# Tuning a nanobody against PDZ domain-containing protein 1

The target was a PDZ domain from human PDZ domain-containing protein 1, a scaffolding protein.

Target sequence: GSSGSSGQPRLCYLVKEGGSYGFSLKTVQGKKGVYMTDITPQGVAMRAGVLADDHLIEVNGENVEDASHEEVVEKVKKSGSRVMFLLVDKETDKRHVEQKSGPSSG

Starting nanobody: DVQLVESGGGLVQPGGSLRLSCAYSGSISYGVVMDWYRQAPGKERELVAGIFYNGLTGADSTNYADSVKGRFTISRDSAKNTVYLQMNSLKPEDTAVYYCNALVYRLGGMNDYWGQGTQVTVSS

In silico complex, binder last:
Amino acid sequence: GSSGSSGQPRLCYLVKEGGSYGFSLKTVQGKKGVYMTDITPQGVAMRAGVLADDHLIEVNGENVEDASHEEVVEKVKKSGSRVMFLLVDKETDKRHVEQKSGPSSG
Amino acid sequence: DVQLVESGGGLVQPGGSLRLSCAYSGSISYGVVMDWYRQAPGKERELVAGIFYNGLTGADSTNYADSVKGRFTISRDSAKNTVYLQMNSLKPEDTAVYYCNALVYRLGGMNDYWGQGTQVTVSS
Repeated sequence: GSSGSSGQPRLCYLVKEGGSYGFSLKTVQGKKGVYMTDITPQGVAMRAGVLADDHLIEVNGENVEDASHEEVVEKVKKSGSRVMFLLVDKETDKRHVEQKSGPSSG
Repeated sequence: DVQLVESGGGLVQPGGSLRLSCAYSGSISYGVVMDWYRQAPGKERELVAGIFYNGLTGADSTNYADSVKGRFTISRDSAKNTVYLQMNSLKPEDTAVYYCNALVYRLGGMNDYWGQGTQVTVSS
């Protein structure tokens, strides 16, 4: 395949199966925001296109780039059996983070 | 803004069929989930079927409550901006007001819209 970056956010819609979406959420030292981890093989999240280390930009249309882990968990729980995520993969996220001013200026 | 208009409800005998329609008026930006919910008297509103249109890829995906799998089919006609619920092998327990719901994804937000509802009655 081409080495060109798509660079585009992805919209992933998840419907629970067996009480689970098949992902976990993590934070990363020195980075803002919440990221996808522990993507279950053959699980709901994987089938919907979620990738490990995806940066979670929106939950159900609400921006969560500045939200805490706890706030994101609560928004996902409040969604019940269904949730929509706007995600940016780690290569695209790496490029955007490198271009943004001031994550270290805090 | 978004408006949803349901139609196709009515009275039908057990074992019969109905087709509900939900006409959507408004712009679809990046994606939309179109769901059918139902609410019987004295019960909580429950999800029946949904269809997710991913405007970034052009793909549709569908899901169903266990109680209607194999009997109901949800579909979308993009040319008419309409979502259909084909209901076959209807049972008395399918009696309810059926509501169309849209979760509309737009830049900077996702908004939830509801139709007025259409009555489905399954009775001999």

The site centred on target strands carrying Leu11, Tyr13, Val15, Met84 and Leu86 alongside charged Glu58 and Arg82, with Asn60 and Gly61 in a loop. Below, residues belong to the binder unless marked as the target's. Numbering is sequential along each chain and follows no antibody scheme.

All structures and binding effects here came from calculation, not experiment.

## 1. Gly109Lys + Asp112Glu

In CDR3, Gly109 shared a backbone hydrogen bond with target Gly61, while Asp112 had no steady partner. The pair improved predicted affinity and was kept. Lys109 only grazed target Gly61, but Glu112 formed a salt bridge with target Arg82, against which Tyr37 and Leu103 now settled. Asp35 gained a hydrogen bond to target Tyr13. Neither substitution could be credited alone.

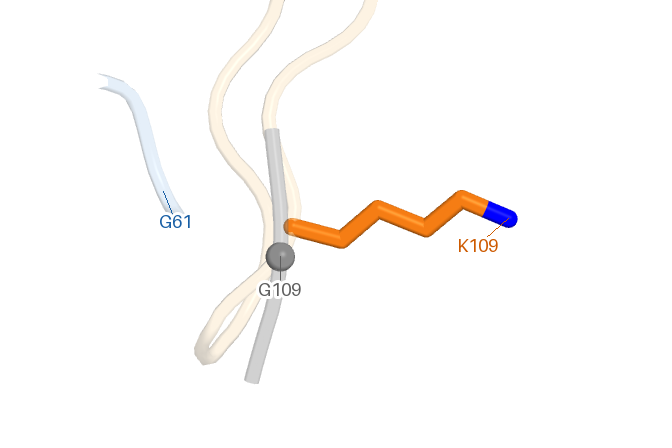
Gly109Lys beside target Gly61, with the old side chain gray, the new one orange and the target blue. In every panel, a dashed line is a polar contact in that particular model; the text follows the consensus of the predictions, so the two can differ.

## 2. Met110Leu

Met110 in CDR3 rested against target Asn60 and Met84. With Met110Leu, predicted binding weakened, so methionine stayed. Leucine touched the same residues, leaving the loss unexplained.

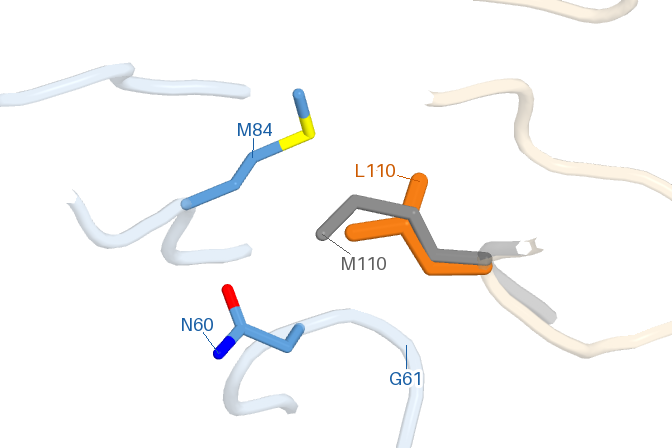
Met110Leu with target Asn60, Gly61 and Met84.

## 3. Val33Asp

Val33 in CDR1 lay against target Tyr13. This variant was predicted to bind far less avidly than the best design so far and was dropped. It could not be placed reliably, perhaps because burying a carboxylate against an aromatic ring is costly.

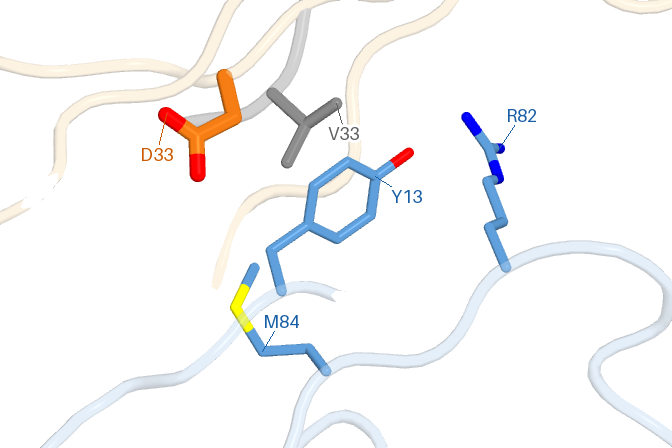
Val33Asp laid onto the earlier pose, with target Tyr13, Arg82 and Met84.

## 4. Gly108Pro

Gly108 in CDR3 brushed target Glu58 and Gly61. Carrying proline, the modelled binder bound far less readily, so glycine stayed. Pro108 and Met110 gained backbone hydrogen bonds to target Glu62 and Asn60, respectively, but Asp35 lost its bond to target Tyr13, and Tyr37 left target Arg82. Proline's rigidity may have shifted the fit.

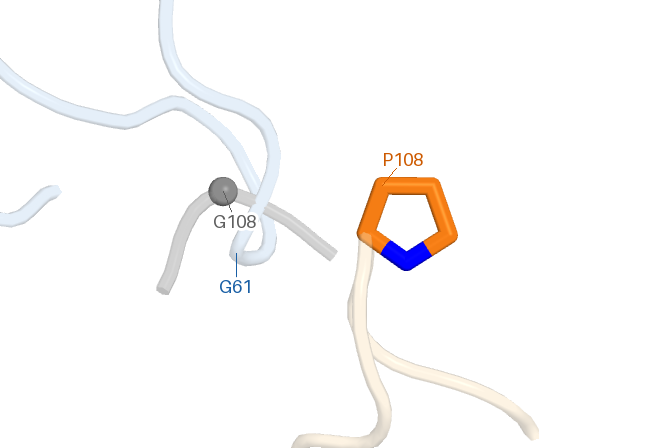
Gly108Pro near target Gly61, with the old binder laid onto the new pose.

## 5. Val32Leu

Val32 in CDR1 made no lasting target contact. The substitution improved predicted affinity and was carried forward. Leucine made none either, so any benefit was presumably indirect.

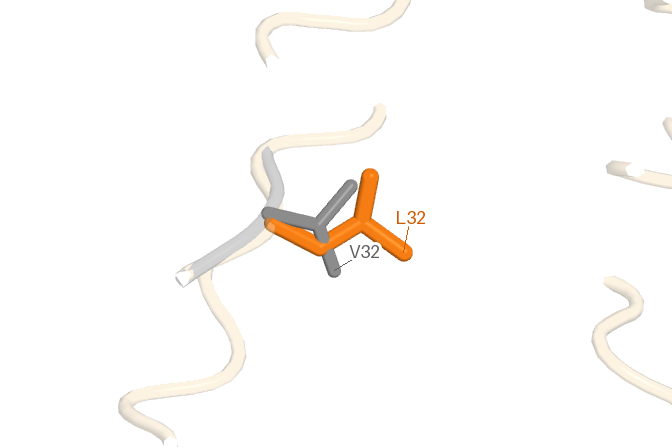
Val32Leu, with no target residue close enough to draw.

## 6. Gly108Pro

With Leu32 in place, Gly108 still skimmed target Glu58 and Gly61. With Gly108Pro, computed binding weakened sharply, and the variant was discarded. Proline only brushed target Gly61, Glu62 and Asn63, while Phe52 lost target Leu11, again suggesting disruption beyond the loop.

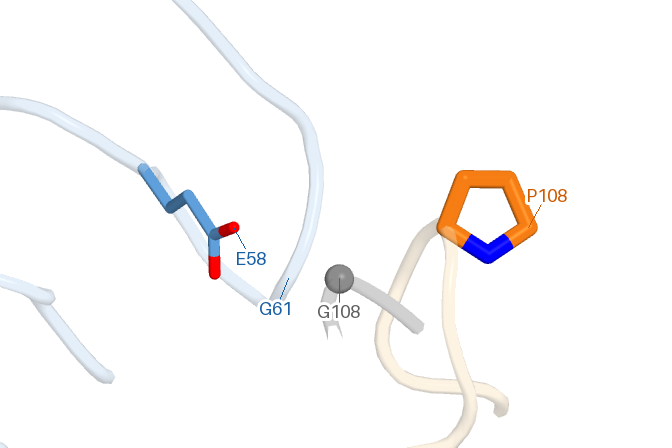
Gly108Pro with target Glu58 and Gly61.

## 7. Gly108Ser

The same glycine, lightly touching target Glu58 and Gly61, next became serine. This variant was expected to bind about as well as the best design so far and was not adopted. Serine hydrogen-bonded to target Glu58, perhaps only repaying the cost of displacing water.

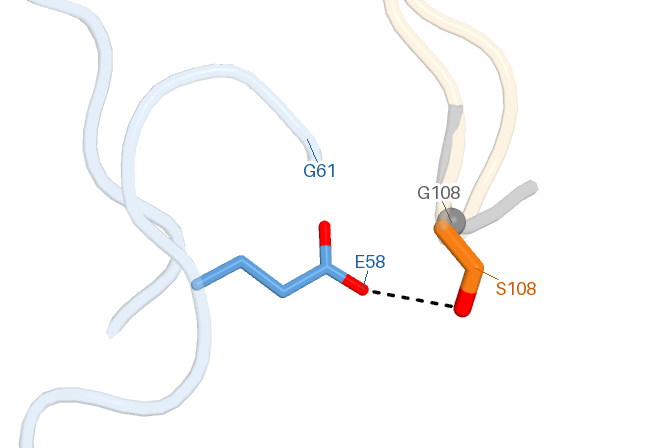
Gly108Ser with target Glu58 and Gly61.

## 8. Asn101Gln

Asn101 in CDR3 hydrogen-bonded to target Arg82. The substitution greatly weakened predicted affinity and was rejected. Glutamine hardly met that arginine, which also lost its salt bridge with Asp35 and its contact with Tyr37, while Tyr105 left target Met84. One extra methylene apparently upset a closely fitted network.

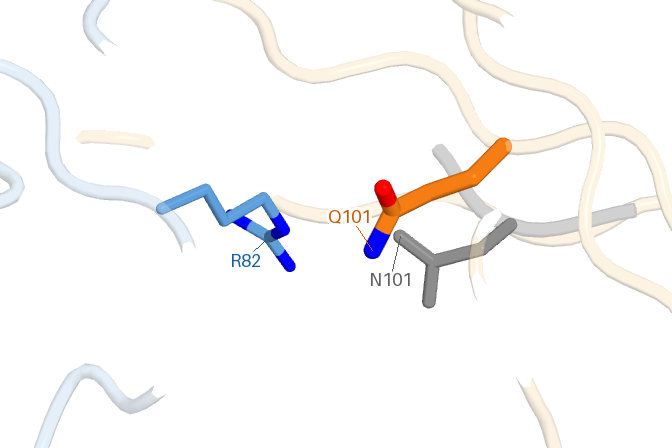
Asn101Gln with target Arg82.

## 9. Leu107Ile

Leu107 in CDR3 had no consistent target partner. With Leu107Ile, predicted binding improved, making this the best design so far. Isoleucine nestled against target Leu86, its earlier branching probably suiting that nonpolar surface.

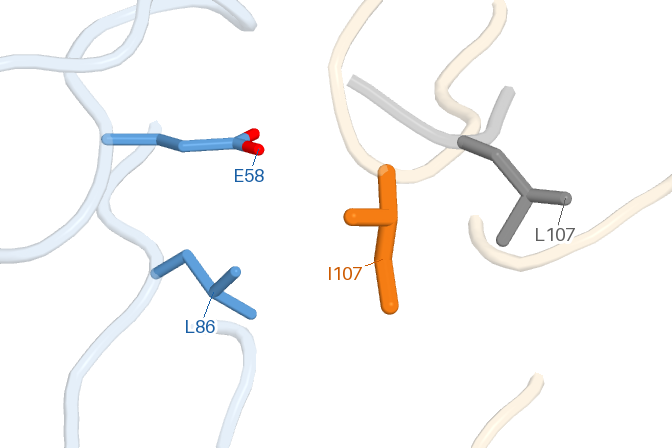
Leu107Ile with target Glu58 and Leu86.

## 10. Met110Leu

In the Ile107 background, Met110 still lay against target Asn60 and Met84. Given leucine, the modelled binder bound about as before, and methionine was retained. Both contacts persisted, offering no explanation for why this swap had been harmful earlier.

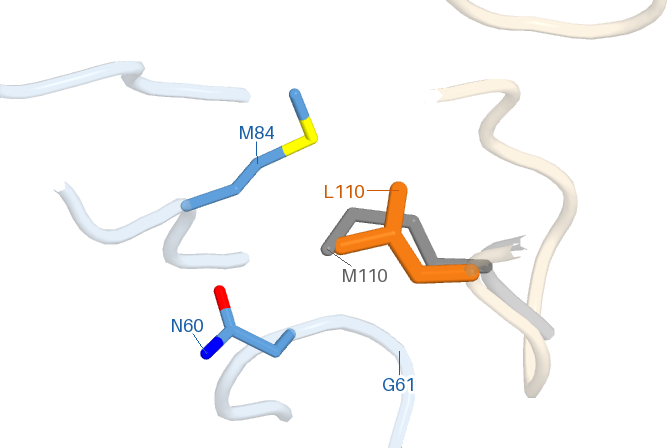
Met110Leu with target Asn60, Gly61 and Met84.

## 11. Asn54Ser

Asn54 in CDR2 hydrogen-bonded to the backbone of target Leu11. The variant was predicted to bind less avidly than the best design so far and was set aside. Serine, probably too short, made no stable contact, and Ile107 lost target Leu86.

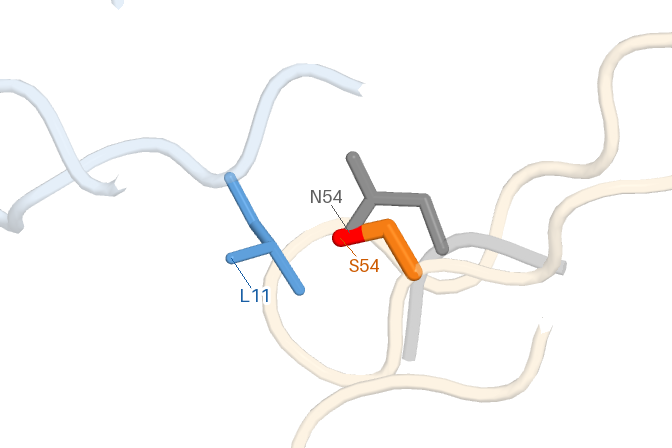
Asn54Ser with target Leu11.

## 12. Tyr53Trp

Tyr53 in CDR2 did not steadily engage the target. Bearing tryptophan, the binder was expected to bind much as before, so tyrosine stayed. The larger ring found no partner either, which probably explained the indifference.

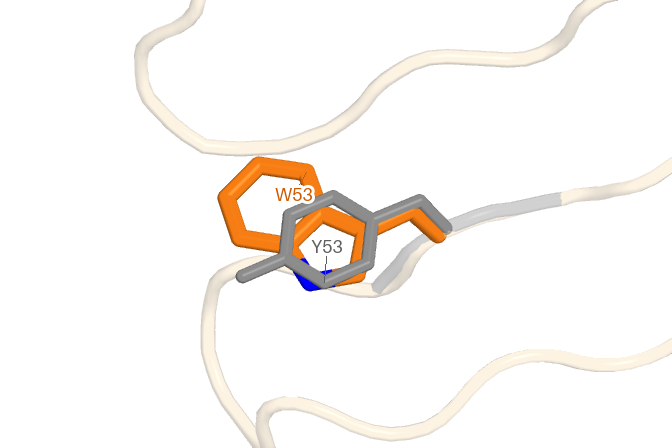
Tyr53Trp, with no target residue close enough to draw.

## 13. Phe52Leu

Phe52 in CDR2 spanned target Leu11, Tyr13 and Met84. Leucine greatly weakened predicted affinity and was not kept. It reached only target Tyr13, suggesting that this patch needed the broad aromatic ring.

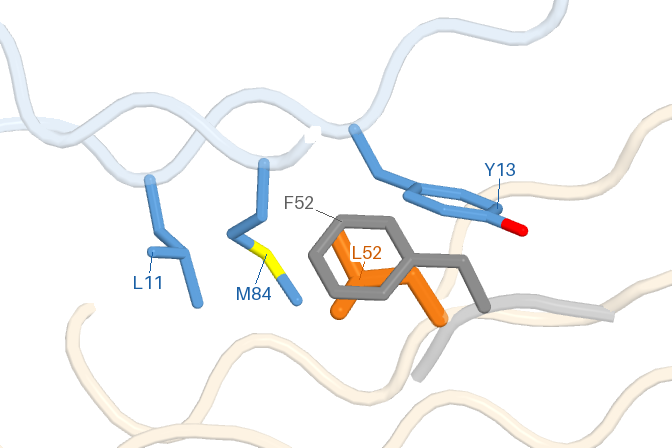
Phe52Leu with target Leu11, Tyr13 and Met84.

## 14. Gly31Phe + Glu112Asp

Gly31 in CDR1 grazed target Leu11, and Glu112 formed a salt bridge with target Arg82. With both substitutions, computed binding weakened sharply, and neither was kept. Asp112 preserved the bridge. Phe31 pressed against target Leu11, but Phe52 and Asn54 lost their contacts there, and Ile107 left target Leu86. The new ring may have displaced them, though its effect was not isolated.

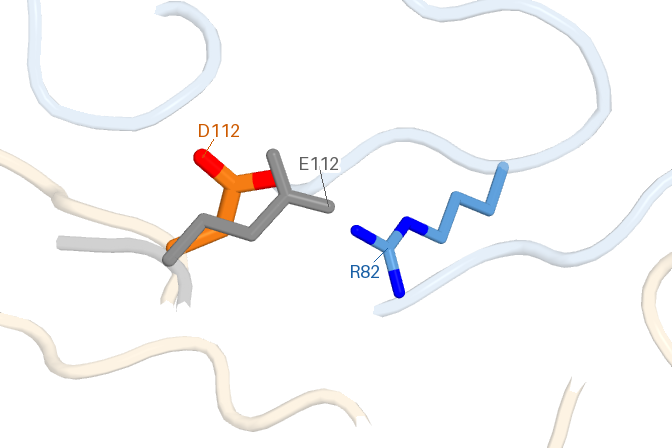
Glu112Asp with target Arg82.

## 15. Phe52Lys

Phe52, still covering target Leu11, Tyr13 and Met84, became lysine. This variant was expected to bind far less avidly than the best design so far and was dropped. No trustworthy arrangement emerged; a flexible, charged chain was probably a poor replacement for a ring on this nonpolar patch.

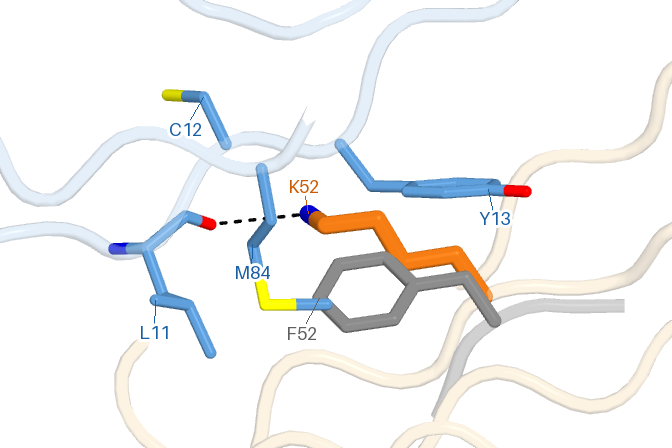
Phe52Lys with target Leu11, Cys12, Tyr13 and Met84.

## 16. Met34Ile

Met34 in CDR1 lacked any steady target contact. Carrying isoleucine, the modelled binder bound more readily, and the substitution was kept. Ile34 also lacked a partner, so contacts did not explain the gain, though better internal packing was one possibility.

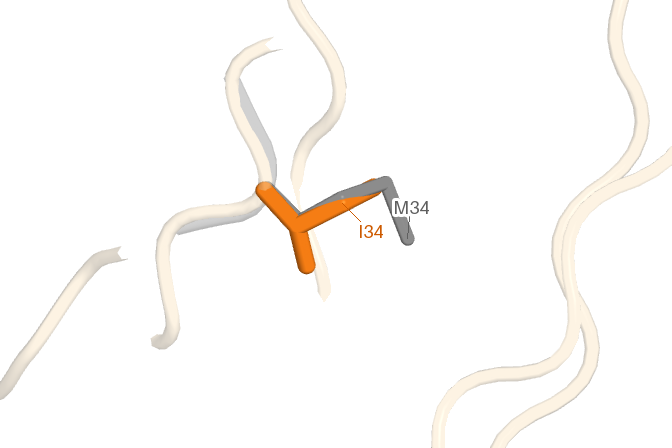
Met34Ile, with no target residue close enough to draw.

## 17. Gly108Pro

By now, the backbone of Gly108 hydrogen-bonded to target Glu58. Proline greatly weakened predicted affinity and was rejected. Lacking an amide hydrogen, it merely skimmed target Gly61 and Glu62. Met110 gained a backbone bond with target Asn60, but framework Leu47 lost target Val15. Since proline also hurt before the Gly108 bond appeared, rigidity was the likelier common cause.

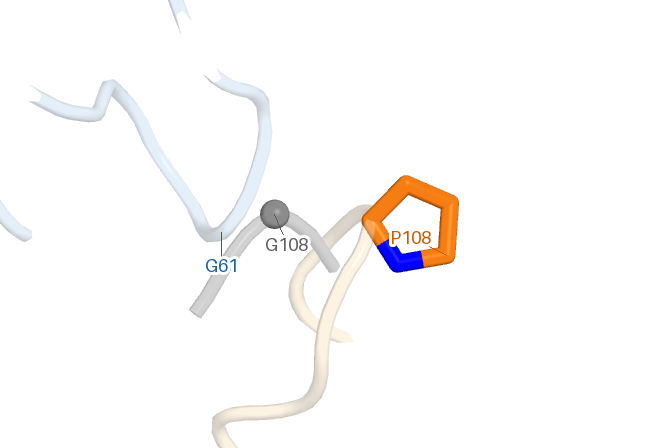
Gly108Pro near target Gly61, with the old binder laid onto the new pose.

## 18. Leu103Glu

Leu103 in CDR3 leaned against target Arg82. With Leu103Glu, predicted binding weakened, so leucine stayed. Glutamate formed a salt bridge with the arginine, while Leu47 lost target Val15. With Asp35 and Glu112 already there, a third carboxylate may have concentrated too much negative charge.

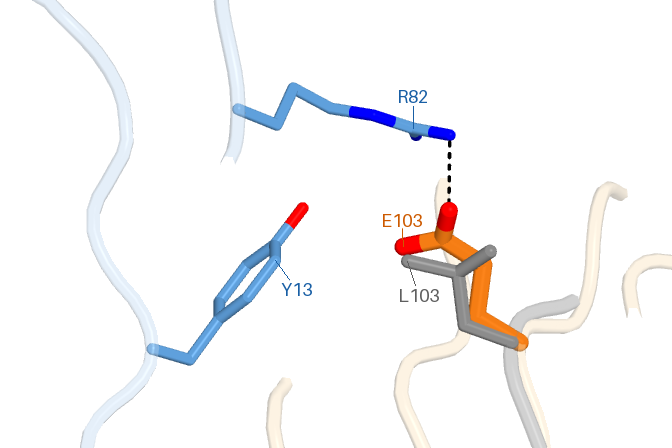
Leu103Glu with target Tyr13 and Arg82.

## What this target wants from a binder

The best design overall carried Val32Leu + Met34Ile + Leu107Ile + Gly109Lys + Asp112Glu. It was predicted to bind far better than the starting nanobody, with a confidently modelled interface.

Final sequence: DVQLVESGGGLVQPGGSLRLSCAYSGSISYGLVIDWYRQAPGKERELVAGIFYNGLTGADSTNYADSVKGRFTISRDSAKNTVYLQMNSLKPEDTAVYYCNALVYRIGKMNEYWGQGTQVTVSS

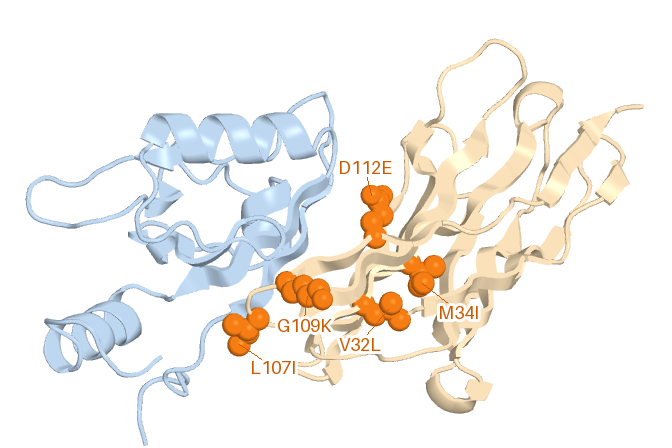
The final complex, with the target pale blue, the binder pale orange and the substituted side chains as orange spheres.

The predictions favored nonpolar cover for the target's strands: aromatic Phe52 across target Leu11, Tyr13 and Met84, Val33 on target Tyr13, and Ile107 on target Leu86. Tyr105, never varied, added packing and a hydrogen bond to target Glu58.

Around target Arg82, they favored a mixed setting of acidic Asp35 and Glu112, hydrogen-bonding Asn101 and Tyr37, and nonpolar Leu103. They also preferred Asn54 for reaching the target backbone, glycine or serine at 108, and Leu32 and Ile34 despite their lack of steady contact.

They disfavored charge at 33, 52 or 103, leucine at 52, a shorter side chain at 54, a longer one at 101, and proline at 108. Variants that gained a contact while losing established ones elsewhere were repeatedly predicted to bind more weakly.